Designing an antibody Fv against a grapevine Yippee domain

A tryptophan sits on a strand among aliphatic side chains, with acidic residues nearby. This is our site on the Yippee domain-containing protein of Vitis vinifera. Every structure and outcome here is computed, with each effect judged at a predicted interface and none measured.

The target sequence: MGRIFVVEFERNSETMFFCCGSCGTGIAHRDKLAASFTSPDDPGIKIHHFDEIKNVVIGGPSTEVAALSQDMVVAADINCVTCNNLLGWKFLHFNSIPIETINQIVLVPAELKLWNGTEMVDATTI

The starting Fv: VH: EVQLEESGGGLVTPGGSLRLSCAASGYTIIYRRSSWVRQTPEKRLEWVAFITPIFGPKSYPDTVKGRFTISRDDAKNTLYLQMSSLQSEDTAMYYCTRDVSEDSFYWGRGTTLTVSS VL: QAVVTQESALTTSPGETVTLTCRSSTGAIGDNDYFNWVQEKPDHLFTGLIGAMNNRAAGVPVRFSGSLIGGKAALTITGAQTEDEAIYFCALANFSTEVFGGGTKLTVL

Modelled complex:
């Protein structure tokens, strides 16, 4: 029987990391957060760009999802490996034109929690 | 189960305004591209508006640009089409759709707009 | 301002393989373009069949497939059934526009 491989994230006073908001699976260390943006149309809506994430399943290319900006048509869903909750998108191509690699991974903080060294808090507070 | 339910259609005189609504269930509307498509009495399909996920850039064909506005309310999981300066050629059945992805492709049952004197 | 062209009508029989085609007036499909296929049945029942050229929507029978043949989008029904009698629309789409064809009426006798 195959097992789902899960990279463990340690909860202590020296660690800060994002988790899946539905099941608590660790997703990314805080220091892998490269940028945060707020929607110009709805300031309660944020996205986080990450350099590296763990414990996810990346789907096939899709054109439906991609348009977080006018320049992106093709993206893949990023789901939690444990509970399959949608966490964000990996941007691939505007069909044939590659995307800058440092901005490929976008997660939605509303679907995450943050371990801040002492407690789990809403990831939207950053 | 994904479902889309349009409402708000009716009879409007030329130059009038109307807002259509589309209640979405089974998914979070702000995470997927949404659109309005209409079928004319001649049975032609015409795309009317797109709204993109999250940040919400919007697109329209020239035939409705400046008169129609797509929007959504993420708290209500609802898509809207605000229509103004309506003309007889806007008479159609209006559908909201969740745009195509690799495993999902959904249309509502439609709501009718009639623009007549 | 592309025009999307489909056969106006096709006739087939149960068990036969039939291919519907769809082309753009602007010629070859651009890198950012894709075709979708939608079925209309009586009482304005629209069902998405194929998205992003060849992706079959969930619940769509495996006899439906999408492809590119000679620069045209193609919808193939392998082993047509009487319930496949419908109007089939293709759409040429990208992230900012969508243009529908006039639809193909498929008759299954």
């Amino acid at each position: 029987m195959g097992r789902i491989f899960v990279v463990e994230f340690e909860r202590n006073s020296e660690t800060m990391f994002f988790c899946c908001g539905s099941c608590g699976t660790g997703i990314a260390h805080r220091d892998k957060l490269a940028a945060s943006f707020t929607s110009p149309d709805d300031p309660g809506i944020k996205i986080h760009h990450f350099d590296e994430i763990k414990n996810v399943v990346i789907g096939g290319p899709s054109t439906e999802v991609a348009a977080l900006s006018q320049d992106m048509v093709v993206a893949a869903d990023i789901n939690c490996v444990t509970c399959n909750n949608l966490l964000g998108w990996k941007f691939l191509h505007f069909n044939s034109i590659p995307i800058e690699t440092i901005n490929q991974i976008v997660l939605v903080p509303a679907e995450l929690k943050l371990w801040n060294g002492t407690e789990m808090v809403d990831a939207t507070t950053i | 189960e994904v479902q889309l339910e349009e409402s708000g259609g009716g009879l409007v005189t030329p130059g009038g305004s109307l807002r259509l609504s589309c209640a979405a269930s089974g998914y979070t509307i702000i995470y997927r591209r949404s659109s309005w498509v209409r079928q004319t009495p001649e049975k032609r399909l015409e795309w009317v508006a797109f709204i993109t996920p999250i940040f919400g850039p919007k697109s329209y064909p020239d035939t409705v640009k400046g008169r129609f506005t797509i929007s959504r309310d993420d708290a209500k999981n609802t898509l809207y089409l605000q229509m103004s300066s309506l003309q007889s050629e806007d008479t159609a059945m209006y559908y909201c759709t969740r745009d195509v992805s690799e495993d999902s492709f959904y249309w509502g049952r439609g709501t009718t707009l009639t623009v007549s004197s | 301002q592309a025009v999307v062209t489909q056969e106006s009508a096709l006739t087939t029989s149960p068990g036969e393989t039939v291919t519907l085609t769809c082309r753009s007036s602007t010629g070859a499909i651009g890198d950012n373009d894709y075709f979708n296929w939608v079925q209309e049945k009586p009482d304005h029942l629209f069902t998405g069949l194929i998205g992003a050229m060849n992706n079959r929507a969930a619940g769509v029978p495996v006899r439906f497939s999408g492809s590119l043949i000679g620069g045209k989008a193609a919808l193939t029904i392998t082993g047509a059934q009487t319930e496949d009698e419908a109007i089939y629309f293709c759409a040429l789409a990208n992230f900012s526009t969508e243009v529908f064809g006039g639809g193909t009426k498929l008759t299954v006798l």

H: and L: mark the antibody's heavy and light chains, and unprefixed residues belong to the target. Numbering runs sequentially along each chain, without an antibody numbering scheme.

At the start, H:Tyr31 in CDR-H1 lies against Leu86, Trp89 and Val108 and hydrogen-bonds to Glu111, while H:Arg32 forms salt bridges with Glu64 and Asp77. In CDR-H2, H:Ile54 meets Ile45 and Trp89, and H:Phe55 meets Thr38, Ser39 and Ile47. Each variant is built on and compared with the working design, the best one up to that point.

1. What is the expected binding outcome of H:R32Y+H:P53I+H:V100K+L:F95I? Probably diminished binding, so the working design stays. H:Arg32 had paired with two acids, H:Pro53 rested on Val65, H:Val100 grazed Ser62 through Glu64, and L:Phe95 in CDR-L3 touched Val73. The variant cannot be placed reliably on the target. Losing the arginine's charge is a plausible cause, but we cannot separate the four mutations.

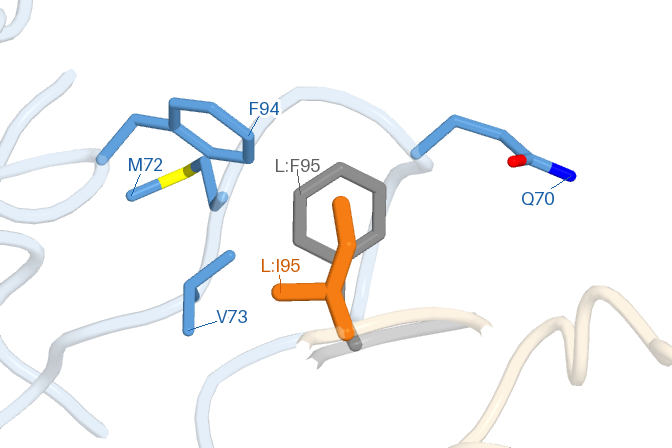
L:F95I, overlaid on the earlier pose near Gln70, Met72, Val73 and Phe94, with the old side chain gray, the new one orange and target residues blue. The close-ups each come from a single predicted structure, whose polar contacts are dashed; the text counts only contacts that most of the models share.

2. Consider H:Y31F+H:R98H+L:Y34H+L:F95Y. Does it raise, lower or preserve predicted binding? It lowers it, and we set it aside. Again no dependable arrangement emerges. Phenylalanine keeps the ring of H:Tyr31 but lacks the hydroxyl that could bond to Glu111, which may matter. The Val73 contact also receives a new side chain, while H:Arg98 and L:Tyr34 had no lasting hold on the target.

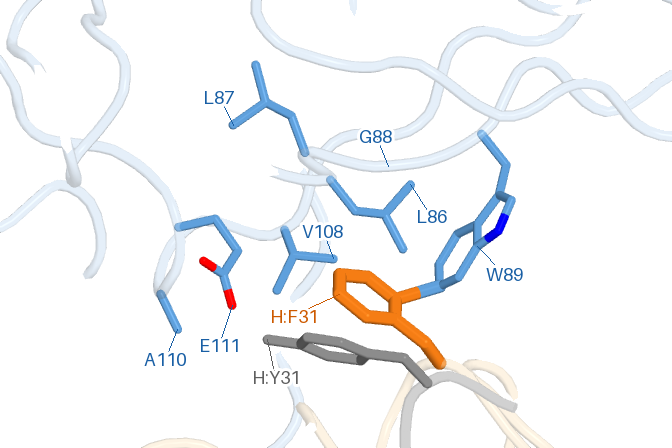
H:Y31F beside Leu86, Trp89, Val108 and Glu111.

3. Would you estimate that H:E102D improves, impairs or maintains binding? It likely maintains it, and we keep the glutamate. This CDR-H3 residue rested on Gly60, whereas the shorter aspartate only skims Pro61 and Ser62. Elsewhere L:Phe95 picks up Val65. The exact reach of this acid seems to matter little.

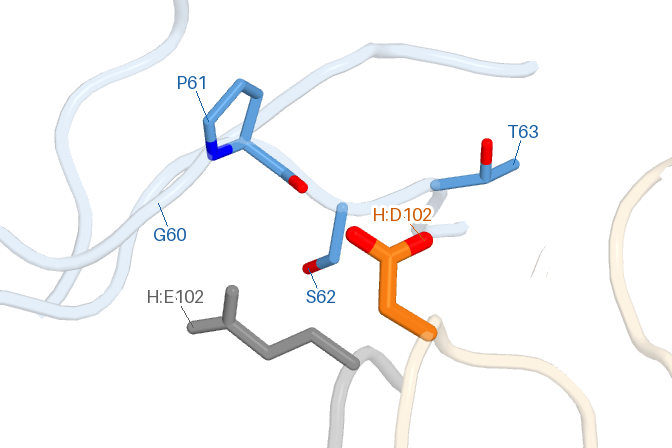
H:E102D alongside Gly60, Pro61, Ser62 and Thr63.

4. What does H:I54L+H:V100G+L:Y34F do to the strength of the modelled complex? It strengthens it, and this becomes the working design. H:Leu54 keeps Ile45 and Trp89 and adds Ala67, while neighbouring H:Phe55 gains Ile45. Where valine made only glancing contact, H:Gly100 forms a backbone hydrogen bond to Thr63, perhaps because glycine lets CDR-H3 approach more closely. L:Phe34 in CDR-L1 now meets Thr63 too. All three positions gain something, so none can claim the credit alone.

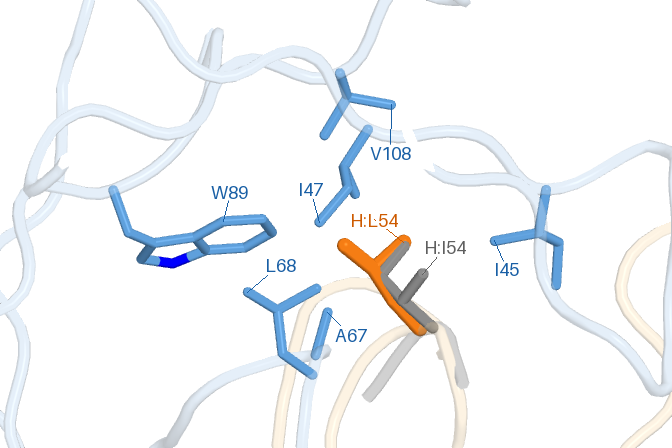
H:I54L among Ile45, Ile47, Ala67 and Trp89.

5. What outcome should we expect from H:T52S+H:F55T+H:P57D, all in CDR-H2? Probably weaker binding, and we leave it behind. H:Phe55 had spread across Phe37, Ser39, Ile45, Ile47, Ala67 and Leu68, but the small threonine reaches only Ala67. H:Asp57 trades the proline's contact with Gln70 for a place near Asp41, where like charges would repel. Position 52 stays marginal, and L:Phe95 loses Val73. Lost nonpolar burial and repulsion could both contribute.

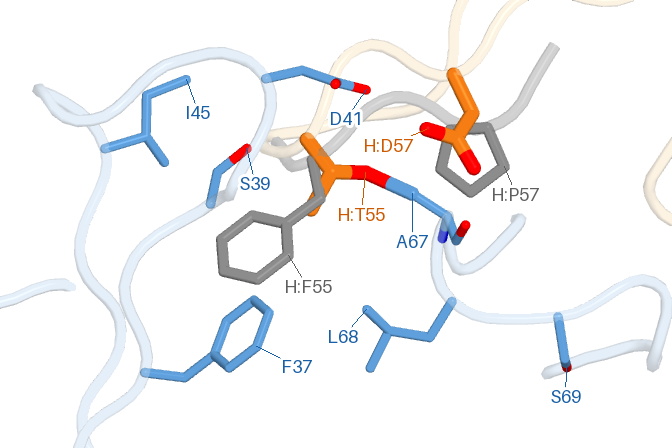
H:F55T+H:P57D near Phe37, Asp41, Ile45, Ala67 and Leu68.

6. Take H:T28K. Does predicted binding rise, fall or hold? It rises, and the lysine joins the working design. This CDR-H1 threonine made no regular contact, but the long, positive lysine forms a salt bridge with Glu111, already the partner of H:Tyr31. Nearby, H:Ile30 settles on Ile45, H:Arg33 takes over Glu64 from H:Arg32, and H:Leu54 loses Ala67. The gain belongs to this one mutation, and the new charge pair is its simplest explanation.

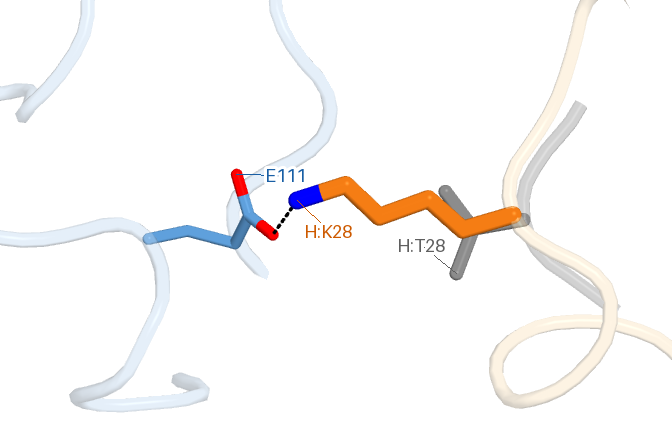
H:T28K next to Glu111.

7. Is H:F55Y+L:F34L+L:N55K likely to improve, impair or maintain binding? It likely impairs it, so we pass over it. H:Tyr55 keeps Phe37, Ser39 and Ile45 but gives up Thr38, Ile47 and Ala67, suggesting that a hydroxyl fits this largely nonpolar patch awkwardly. The light chain may share the blame: position 34 loses its contact with Glu64, and position 55 in CDR-L2 its faint one with Pro61.

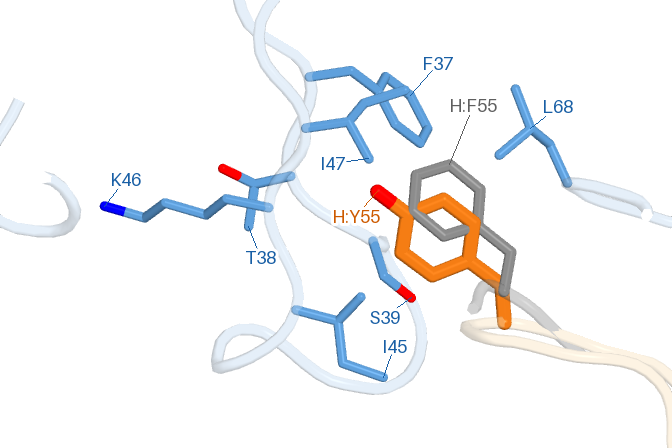
H:F55Y amid Phe37, Thr38, Ser39, Ile45 and Ile47.

8. What does H:Y31H+H:R33N+H:E102Q+L:S96A do to the predicted complex? It weakens it greatly, and the working design stands. H:His31 preserves Leu86, Trp89 and the hydrogen bond to Glu111, but the smaller ring misses Val108. H:Asn33 replaces a salt bridge to Glu64 with a hydrogen bond to that residue's backbone. Position 102 still just brushes the target, and L:Ala96 stays clear, as the serine did. The binder also shifts, so the damage may extend beyond the two CDR-H1 changes.

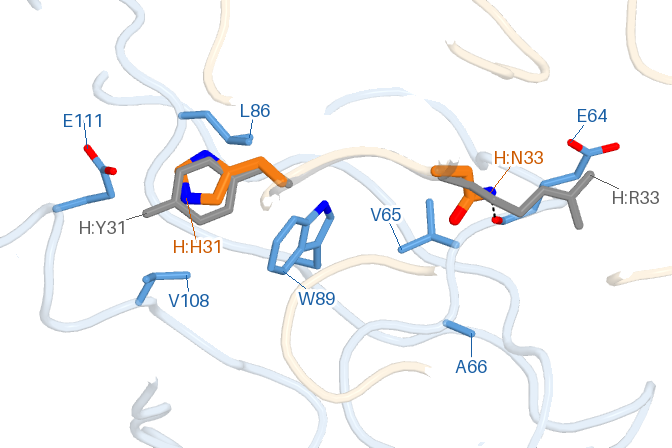
H:Y31H+H:R33N with Glu64, Leu86, Trp89, Val108 and Glu111.

9. What is the expected result of H:Y31D? Much diminished binding, so the tyrosine stays. The modelling finds no trustworthy placement for this variant. Aspartate removes the ring that covered Leu86, Trp89 and Val108, and would put a negative charge near Glu111. Here the position is tested in isolation. Together with the phenylalanine and histidine variants, it suggests a need for both a large ring and a hydrogen-bond donor.

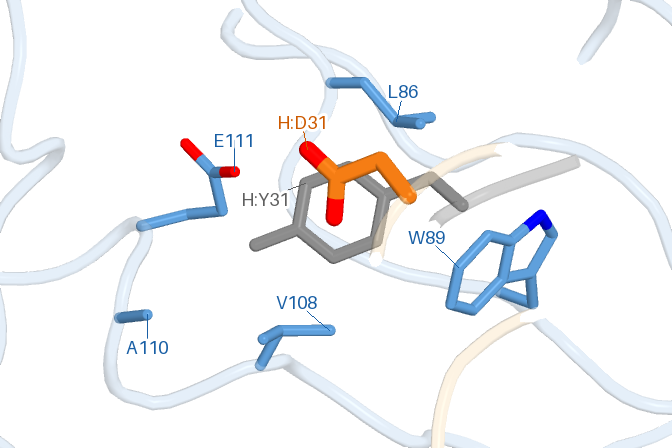
H:Y31D facing Leu86, Trp89, Val108 and Glu111.

10. Now consider H:L54F+H:D99P+L:N94S. Is computed binding raised, lowered or preserved? It is lowered, and none of these is kept. H:Phe54 retains Ile45 and Trp89 and adds Val108, L:Ser94 newly grazes Met72, and position 99 remains away from the target. H:Phe55 even gains Leu68, and L:Phe34 gains Thr63. These contacts do not explain the decline. A proline could distort CDR-H3, but that is conjecture.

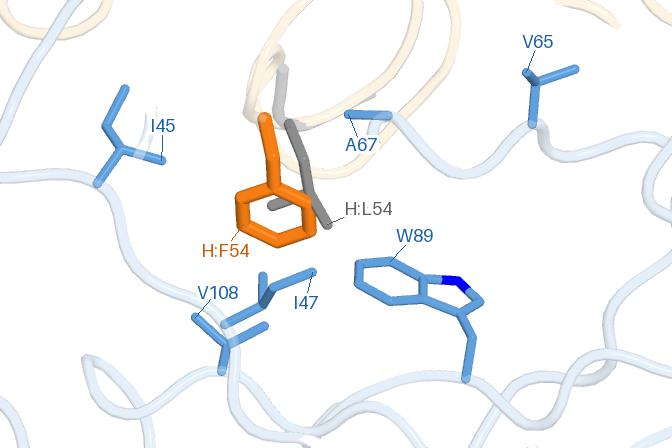
H:L54F near Ile45, Ile47, Trp89 and Val108.

11. By your estimate, does H:I30L+H:R32Y+H:P53L+H:L54Q improve, impair or maintain binding? It likely impairs it severely, and we discard it. No convincing complex is modelled. H:Ile30 had touched Ile45, H:Arg32 bonded to Thr63 and Asp77, H:Pro53 lay on Val65, and H:Leu54 sat against Ile45 and Trp89. Removing a charge from beside an acid and putting a polar amide on a greasy surface could each be costly.

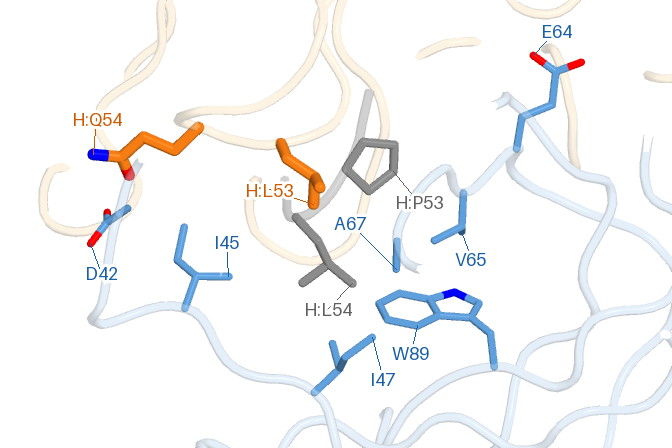
H:P53L+H:L54Q, overlaid on the earlier pose by Ile45, Val65 and Trp89.

12. How does H:K28H affect the computed strength of the complex? It weakens it, so the lysine remains. Histidine is shorter and mostly uncharged at neutral pH, and the salt bridge to Glu111 disappears with no contact in its place. Glu64 passes back from H:Arg33 to H:Arg32, and L:Phe34 gains Thr63. With threonine and histidine both inferior, we can infer that this position rewards reach and positive charge.

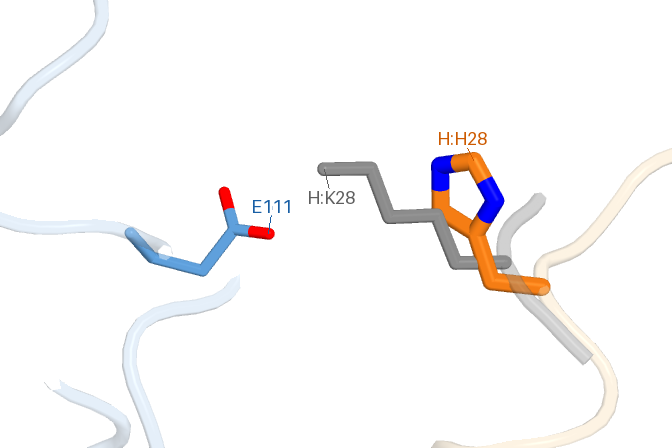
H:K28H in the vicinity of Glu111.

13. What binding do we expect from H:F50I+H:L54Y+H:E102Y+L:F34R? Probably about the same, so nothing is carried forward. H:Tyr54 adds Ile47, Val108 and a hydrogen bond to the Lys46 backbone. H:Tyr102 goes from a light touch to lying across Pro61, Ser62, Glu64 and Val74, and L:Arg34 turns a simple contact with Glu64 into a salt bridge. Position 50 remains uninvolved. But the binder moves: H:Ile30 loses Ile45, and H:Phe55 exchanges Thr38 for Ala66. The shift may offset the gains, since additional contacts need not mean a better fit.

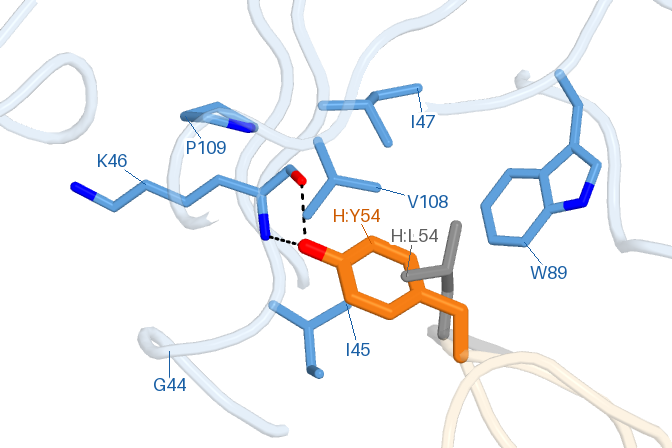
H:L54Y with Ile45, Lys46, Ile47, Trp89 and Val108.

14. Suppose we make H:I30V+H:T52K+H:L54T+H:F55G. Does that raise, lower or preserve predicted binding? It lowers it sharply, and we move on without it. The variant has no reliable docking position. All three side chains that touched Ile45 shrink, and glycine leaves nothing to cover Phe37 and Ile47. Meanwhile a long lysine replaces a threonine that only grazed Ala66. Stripping away so much nonpolar surface is the likeliest cause.

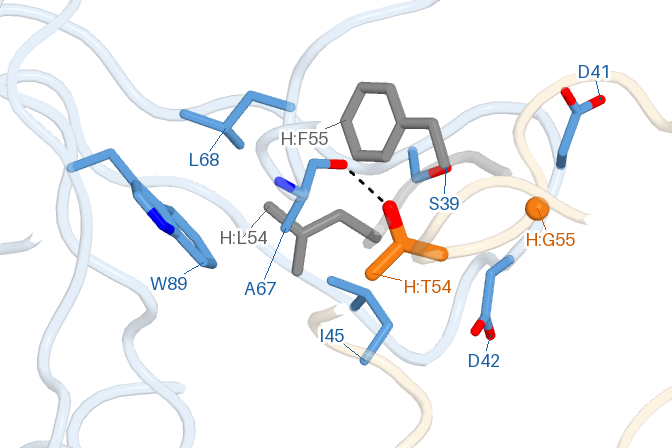
H:F55G+H:L54T around Ser39, Ile45, Ala67 and Trp89.

15. Would you expect H:R32N+H:T52I+H:P53T+H:L54F to improve, impair or maintain binding? It likely impairs it badly, leaving the working design as it is. The placement is too uncertain to read new contacts. Asparagine cannot reproduce the arginine's salt bridge to Asp77, and CDR-H2 changes where it met Ala66, Val65, Ile45 and Trp89. Each variant replacing H:Arg32 has lost its defined placement, but each also replaced H:Pro53, so either could be responsible.

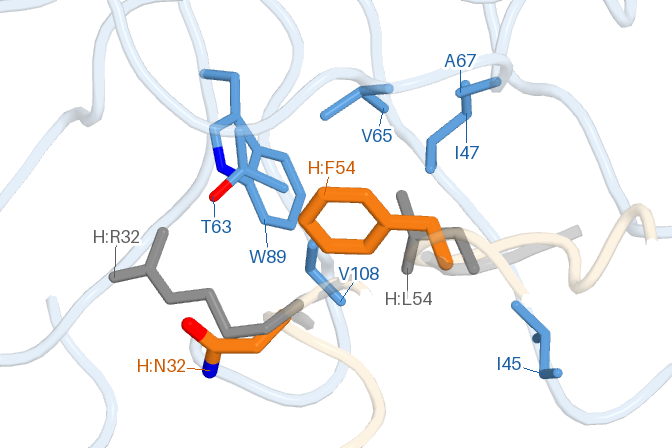
H:L54F+H:R32N, overlaid on the earlier pose near Ile45, Thr63, Val65 and Trp89.

16. What does H:P57G+L:N32S+L:M53L+L:T97Q do to the modelled complex? It strengthens it, and we adopt all four mutations. L:Leu53 in CDR-L2 lies against Pro61, Ser62, Thr63 and Val74, where methionine had no consistent contact. H:Gly57 leaves Ala66 and only skims Gln70, but H:Thr52 now touches Val65 and hydrogen-bonds to Gln70. L:Ser32 gives up a hydrogen bond to Asn95, position 97 stays off the target, and Glu64 returns from H:Arg33 to H:Arg32. The leucine's fit and a more flexible CDR-H2 are both plausible contributors.

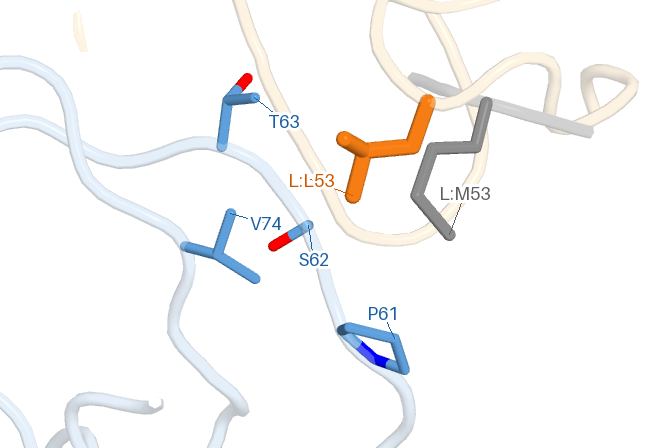
L:M53L beside Pro61, Ser62, Thr63 and Val74.

This variant is the best overall, predicted to bind far better than the start, with a confidently modelled interface. It carries H:T28K+H:I54L+H:P57G+H:V100G+L:N32S+L:Y34F+L:M53L+L:T97Q.

The final sequence: VH: EVQLEESGGGLVTPGGSLRLSCAASGYKIIYRRSSWVRQTPEKRLEWVAFITPLFGGKSYPDTVKGRFTISRDDAKNTLYLQMSSLQSEDTAMYYCTRDGSEDSFYWGRGTTLTVSS VL: QAVVTQESALTTSPGETVTLTCRSSTGAIGDSDFFNWVQEKPDHLFTGLIGALNNRAAGVPVRFSGSLIGGKAALTITGAQTEDEAIYFCALANFSQEVFGGGTKLTVL

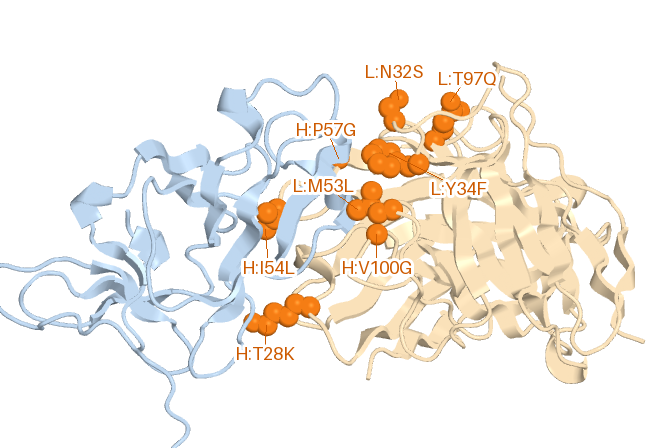
The whole final complex, with the target pale blue, the binder pale orange and side chains that differ from the start as orange spheres.

So what does this target want? The predictions favor positive charge from CDR-H1 toward its acids: H:Lys28 for Glu111, and H:Arg32 for Glu64 and Asp77. They also favor H:Tyr31, whose ring covers Leu86, Trp89 and Val108 while it hydrogen-bonds to Glu111. Positions 28 and 31 have the clearest support, coming from single mutations.

From CDR-H2, they favor a nonpolar surface, with H:Pro53 on Val65, H:Leu54 between Ile45 and Trp89, and H:Phe55 over Phe37, Ile45 and Ile47. H:Ile30 adds to that patch, and H:Thr52 offers Gln70 a hydrogen bond. Glycines at heavy positions 57 and 100 accompany the gains, as do L:Phe34 and L:Leu53 around Thr63, though none was tested alone.

The predictions argue against an acid at heavy position 31 and, less firmly, against one near Asp41, small or polar replacements for H:Leu54 and H:Phe55, and replacing H:Arg32 and H:Pro53 together.